Engineer: The target is a VOC family protein from Pseudomonas, possibly a single domain of it. Its site combines helices and loops, and the binder is a nanobody.

Target: MIGYVMLGVDDLSKAREFYDPLLAKLGAIPGDWSSERSTFYVSQPGKPMFAITKPYDGEPASAGNGTMVALPCASPALVDDIYAWVLANGASDEGAPGERGGEGSGFYGCYFRDALGNKLCVFNYAA

Starting nanobody: EVQLVESGGGVVQPGGSLRLSCVASRIDFSKRVMAWYRQTPGNQRDWLATINSNDFSNYADSVKGRFTVSRDNAKNTVYLQMNSLRPEDTALYYCRDLIYNYWGQGTLVTVSS

Predicted starting complex, target first:
Amino acid sequence: MIGYVMLGVDDLSKAREFYDPLLAKLGAIPGDWSSERSTFYVSQPGKPMFAITKPYDGEPASAGNGTMVALPCASPALVDDIYAWVLANGASDEGAPGERGGEGSGFYGCYFRDALGNKLCVFNYAA
Amino acid sequence: EVQLVESGGGVVQPGGSLRLSCVASRIDFSKRVMAWYRQTPGNQRDWLATINSNDFSNYADSVKGRFTVSRDNAKNTVYLQMNSLRPEDTALYYCRDLIYNYWGQGTLVTVSS
Repeated sequence: MIGYVMLGVDDLSKAREFYDPLLAKLGAIPGDWSSERSTFYVSQPGKPMFAITKPYDGEPASAGNGTMVALPCASPALVDDIYAWVLANGASDEGAPGERGGEGSGFYGCYFRDALGNKLCVFNYAA
Repeated sequence: EVQLVESGGGVVQPGGSLRLSCVASRIDFSKRVMAWYRQTPGNQRDWLATINSNDFSNYADSVKGRFTVSRDNAKNTVYLQMNSLRPEDTALYYCRDLIYNYWGQGTLVTVSS
């Protein structure tokens, strides 16, 4: 359904210090759509992409109030590891790992913001 | 403790080739995402290539078509094959485990006649 999502950053090189390891933990690497302005992360050709970009209009980037990107990951243990890593590497805490949506939902996630304030969720969903 | 050890650097003429190796110890290497970077004096480390656990890889535009990243999980090793080397490829080359943010100490490549 989603082809890609795109979040604004001011300094692409600096933002990649955070996002390259984060997306690598989810199996994604910089892909062919990447340029001097944007990095598109993809796990393999034809899969949905996550992107960071300098804004097209050249103005400072800002976080969108009410916007969040949720990224699936392979296990609850990896959710815990990512949460610890992002908080040690400049993210702001928005919710420790835990079940959401009530007991038995199968959703286990954490929430954080990058240095610009973009909100992210990393989660595992048990089928 | 996890260690990443690069090797294979040296002096080579323009147009030549080198193969760099990075051996990882004491990790589940098959699940790691490994990357190569280089650094010239006075500059930040530049990303060159990344290979994920499924052998999907990609490259910075400056090296695409000349450099190839590969891995051998049985040997806990990631490789960078560098062909058609140019003087501007002279740098200290690092490998990196992106899952745990480990870096090697680097291996020097000098391209000059």

Analyst: All structures and binding effects here come from computed models of the interface, not from measurement. Numbering runs sequentially along each chain, with no antibody scheme. The parent is the best design so far.

Engineer: In the first trial, where does N58G+I99V stand relative to the starting design?

Analyst: Far ahead in predicted binding, so it becomes the parent. In CDR2, N58 hydrogen-bonds to target D32 and the P30 backbone, whereas glycine only grazes that loop. In CDR3, valine keeps the backbone hydrogen bond to target K25 but loses isoleucine's packing. Lost contacts don't explain a gain. Glycine may let the surfaces settle together, but neither mutation is tested alone.

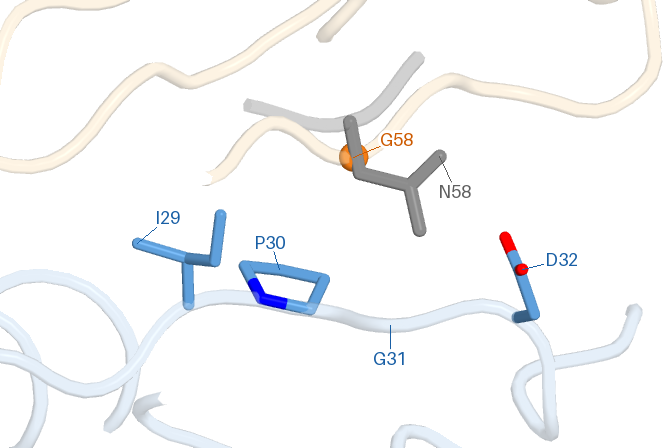
N58G beside target I29, P30, G31 and D32, with the old side chain gray, the new residue orange and the target blue. These views use one predicted model apiece and draw its polar contacts as dashes; the description keeps to bonds found in a majority of the models.

Engineer: Does R32S+V99Y+N101I increase binding, decrease it or leave it unchanged?

Analyst: Predicted binding increases, and all three mutations carry forward. Y99 keeps the backbone bond and adds packing against target K25. Nearby in CDR3, N101 has no stable partner, while isoleucine rests against target P21, K25 and W85. Covering those rings and the lysine's hydrocarbon stem plausibly helps. Binder position 32, in CDR1, makes no lasting contact either way.

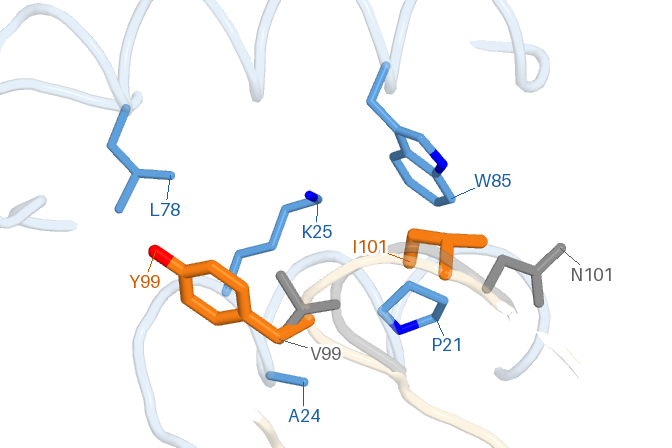
V99Y+N101I with target P21, K25 and W85.

Engineer: How does S57G+G58M affect recognition of the target?

Analyst: Predicted recognition suffers badly, and the parent stays. Both CDR2 positions originally skim target I29, and the variant has no reliable placement. Methionine may be too large at 58, or glycine at 57 may loosen the loop.

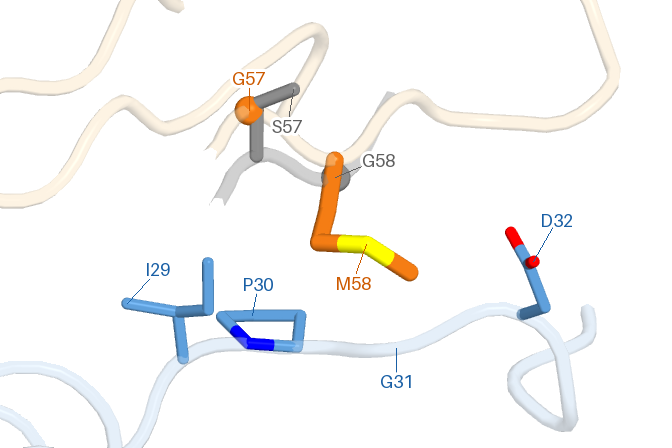
S57G+G58M beside the target loop from I29 to D32.

Engineer: Where does G58I+Y99F stand against the parent?

Analyst: Far behind in the predictions, with no convincing bound arrangement. Phenylalanine retains the ring and backbone that Y99 offers target K25, so I suspect the branched isoleucine, which replaces a glycine lying close to target I29 and P30.

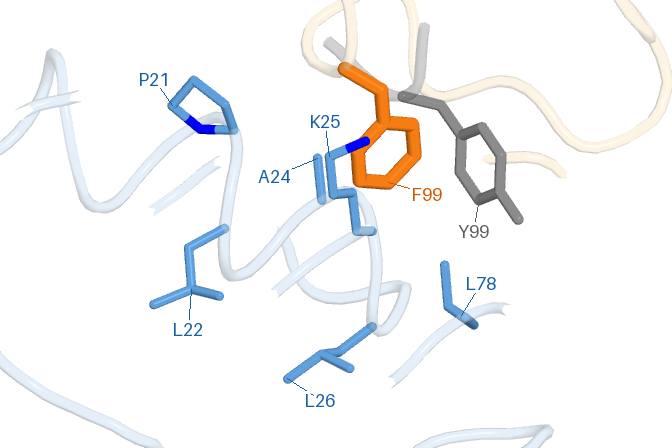
Y99F laid onto the parent's pose, near target A24, K25 and L78.

Engineer: How would you classify the effect of N52H+L98Y+Y99S?

Analyst: As a large decrease in expected binding. In the parent, CDR2's N52 hydrogen-bonds to the backbone of target G27 and S43, while CDR3's L98 nestles against target D20, P21 and A24. Bigger rings may fit neither spot, and serine removes the ring at 99. The variant's position is too uncertain to separate these effects.

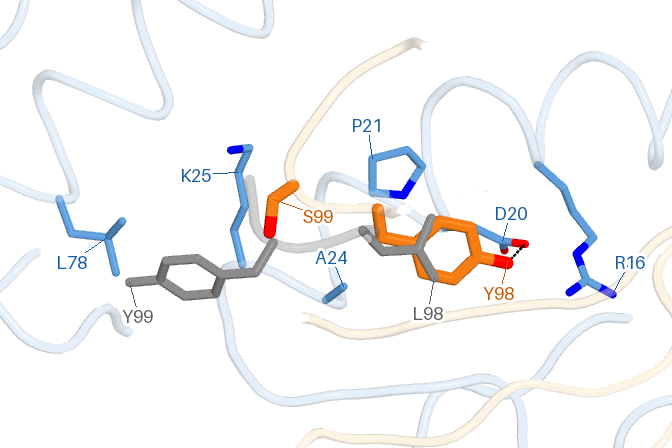
L98Y+Y99S with target D20, P21, A24 and K25.

Engineer: What happens to recognition with R96Y+Y99S+I101S?

Analyst: It is predicted to suffer greatly. S99 keeps the backbone bond to target K25 and S101 gains a hydrogen bond to target W85, but both positions lose their packing. CDR3 position 96 only brushes target P21 before and after. This suggests that a polar bond is a poor substitute for nonpolar coverage here.

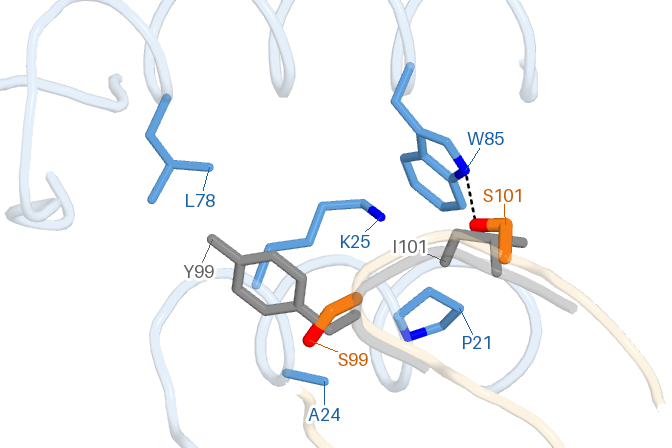
Y99S+I101S with target P21, K25 and W85.

Engineer: Is S57Y+Y99I ahead of the parent, behind it or level?

Analyst: Far behind in computed binding. I99 still bonds to target K25 through its backbone and lies against it, and Y57 grazes target I29 much as serine does. The contacts leave this drop unexplained.

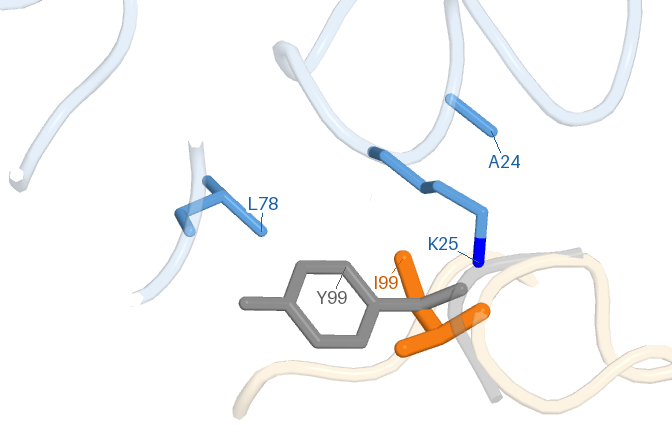
Y99I near target A24, K25 and L78.

Engineer: Which way does binding move, if at all, with N52L+Y99D?

Analyst: Modelled binding decreases sharply, and no dependable complex emerges. Leucine is about asparagine's size, but its side chain cannot hydrogen-bond to target G27 and S43. Aspartate could in principle pair with target K25, yet it gives up tyrosine's broad packing surface. Either loss could matter.

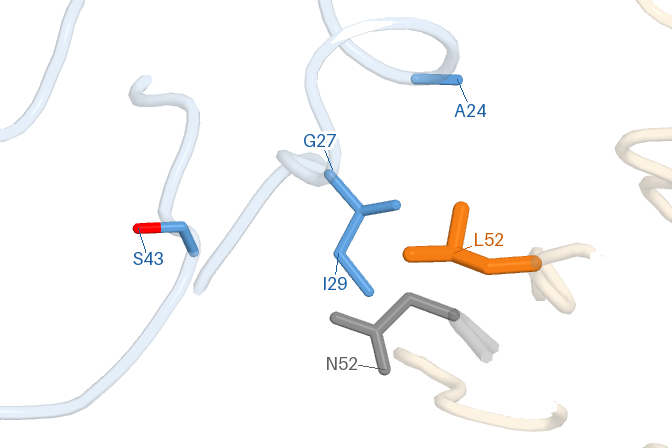
N52L with target G27, I29 and S43.

Engineer: How well does T50V+F56Y+Y99Q recognise the target?

Analyst: Much less well than the parent, by prediction, with no clear docking position. In the parent's CDR2, T50 leans on target I29, and F56 covers both I29 and the target loop from V42 to P45. Valine removes a hydroxyl, tyrosine adds one, and glutamine replaces the ring beside target K25 with a flexible polar chain. This trial cannot apportion the loss.

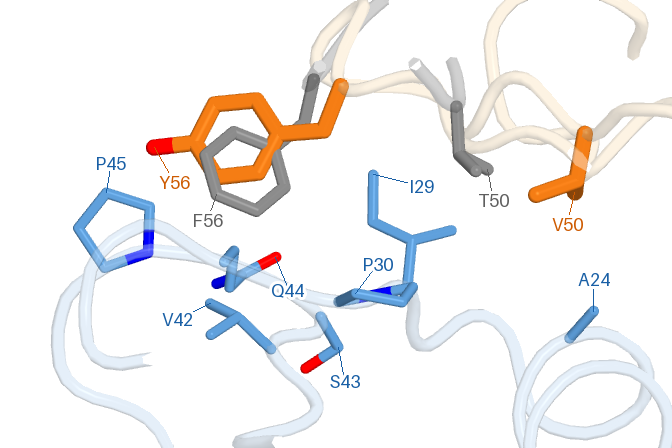
T50V+F56Y with target I29 and V42 through P45.

Engineer: How do you classify F56D+S57M+R96L?

Analyst: Predicted binding is greatly decreased, and the binder's placement is unresolved. S57 and R96 make only glancing contact in the parent, so the likeliest cause is F56D, which puts a small charged group where a ring covers target I29, V42 and P45.

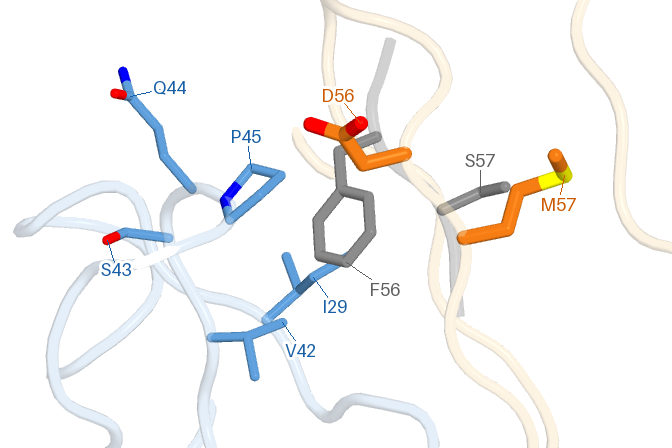
F56D+S57M with target I29 and V42 through P45.

Engineer: What does T50A+F56Y+S57P do to recognition?

Analyst: Predicted recognition looks essentially the same, so the parent is kept. A50 still meets target I29, Y56 covers the same residues as phenylalanine, and P57 remains peripheral. Either ring seems acceptable at 56 in this setting, which points toward T50V or Y99Q in the earlier trial containing F56Y.

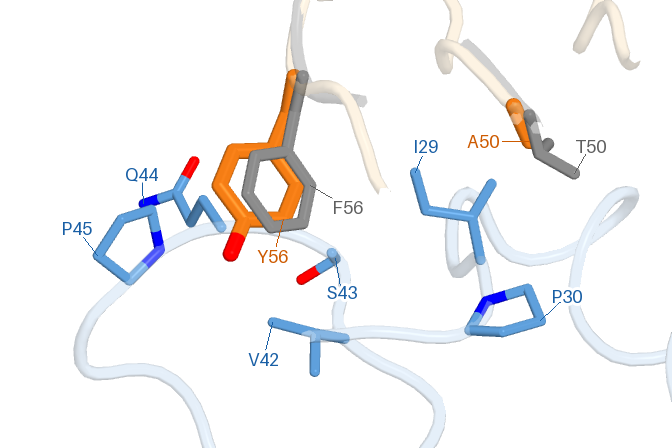
T50A+F56Y beside target I29, P30 and V42 through P45.

Engineer: Where does F56D+Y99F fall relative to the parent?

Analyst: Far behind in expected binding, without a trustworthy pose. Position 99 loses only a hydroxyl, while 56 again loses its ring against the target loops. Burying aspartate's charge there would probably be costly, although Y99F is not cleared.

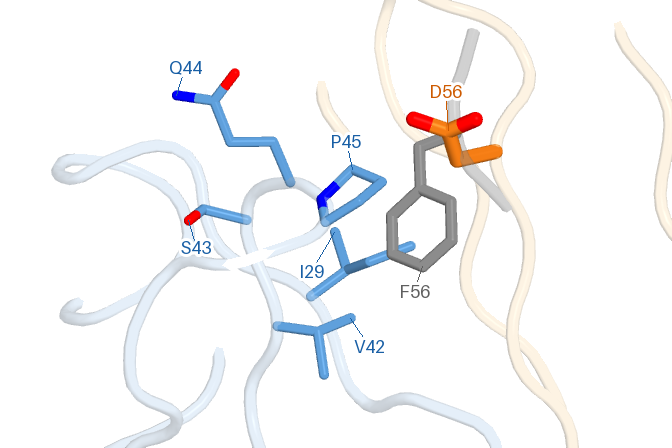
F56D facing target I29 and V42 through P45.

Engineer: Is binding increased, decreased or unchanged by S57D+G58N?

Analyst: Decreased, the predictions say. The restored N58 hydrogen-bonds to target D32 and the backbone of P30 and G31, while D57 hardly reaches target I29. The new bonds may not repay the cost of shedding water, or the added negative charge may be unwelcome near target D32. The result fits a preference for glycine at 58 without proving it.

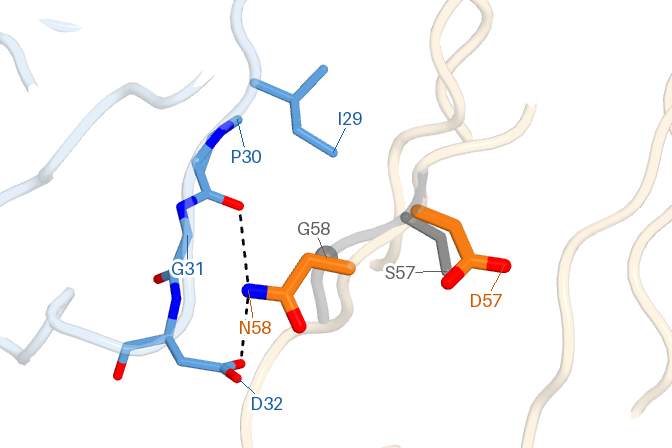
S57D+G58N with target I29, P30, G31 and D32.

Engineer: How does recognition respond to V33I+T50S+R96M?

Analyst: It suffers heavily in the model, which finds no settled complex. In the parent, CDR1's V33 sits against target A24, so isoleucine may crowd that spot. Serine removes a methyl beside target I29, and methionine removes a charge near target P21. No single cause stands out.

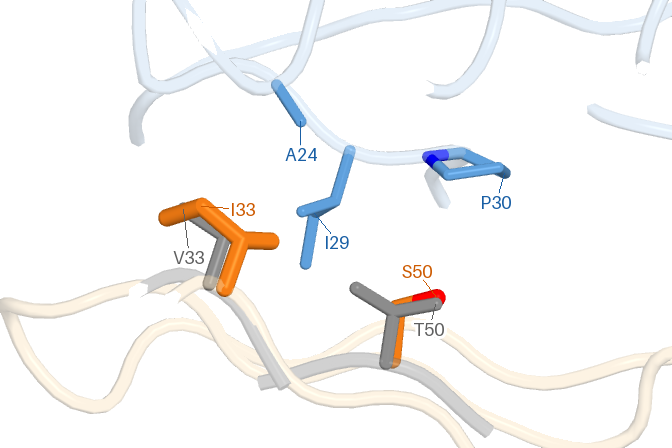
V33I+T50S with target A24, I29 and P30.

Engineer: How does N52Q+F56L+Y99L compare with the parent?

Analyst: It is predicted to fall far behind, with its binding geometry uncertain. Glutamine keeps the amide but may overreach the backbone of target G27 and S43. The leucines stay nonpolar but lack the flat rings that meet the target loops and K25. Shape may therefore matter as much as chemical class.

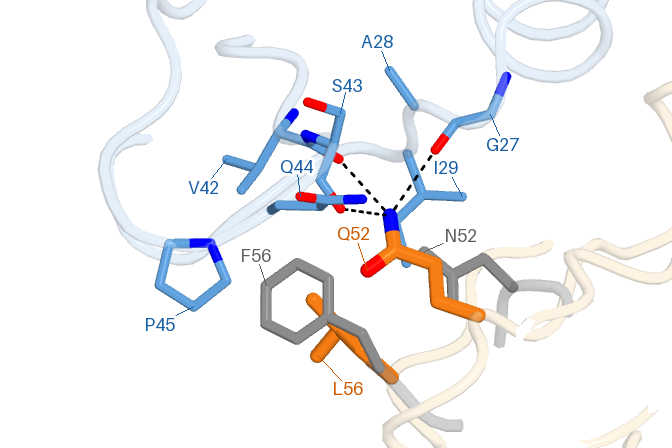
N52Q+F56L with target G27, I29 and V42 through P45.

Engineer: What is the effect of S57T+G58V+I101T on binding?

Analyst: A large predicted decrease, with no well-defined interface. Valine adds bulk beside target I29 and P30, and T101 offers less nonpolar surface to target P21, K25 and W85. Both seem likelier causes than the modest change at 57.

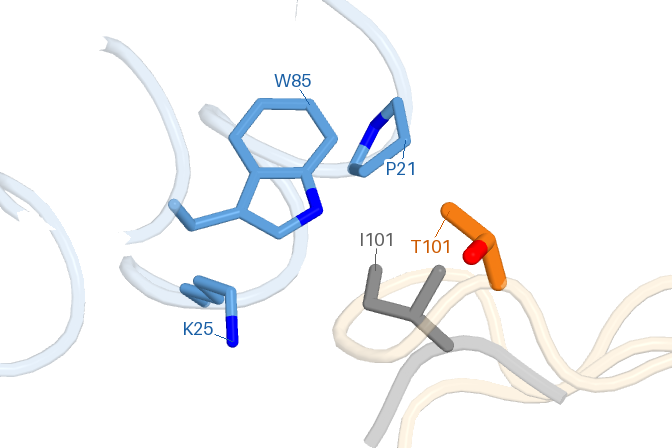
I101T laid onto the parent's pose, with target P21, K25 and W85.

Engineer: Which design is best overall?

Analyst: The one from the second trial, with predicted binding far better than the start. Relative to that start, it carries R32S+N58G+I99Y+N101I.

Final nanobody: EVQLVESGGGVVQPGGSLRLSCVASRIDFSKSVMAWYRQTPGNQRDWLATINSNDFSGYADSVKGRFTVSRDNAKNTVYLQMNSLRPEDTALYYCRDLYYIYWGQGTLVTVSS

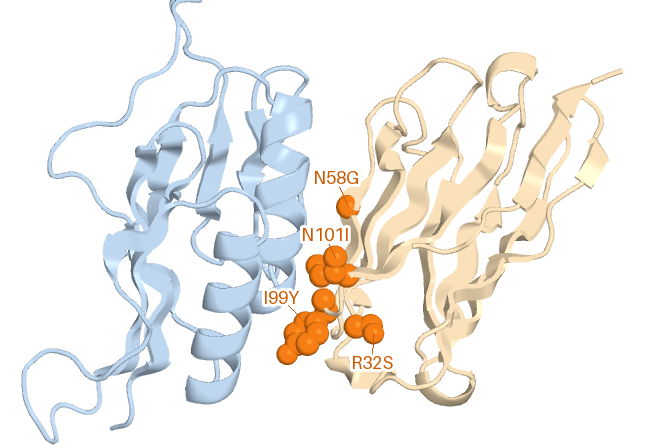
The whole final complex, with the target pale blue, the binder pale orange and side chains that differ from the start as orange spheres.

Engineer: What does this target want from a binder?

Analyst: The predictions favor nonpolar coverage of its helices: binder V33 on target A24, L98 across D20, P21 and A24, Y99 along K25 with a backbone hydrogen bond, and I101 against P21, K25 and W85. At the target loops, they favor the short amide of binder N52 for backbone bonding, an aromatic ring at 56, threonine or perhaps alanine at 50, and glycine at 58. From the binder's framework, W47 lies against target R16 and P30, and Q44 hydrogen-bonds to target S13.

They disfavor bulk at binder position 58, aspartate at 56, replacing N52, and small polar side chains at 99 and 101. Because every trial combines mutations, each of these preferences remains an inference.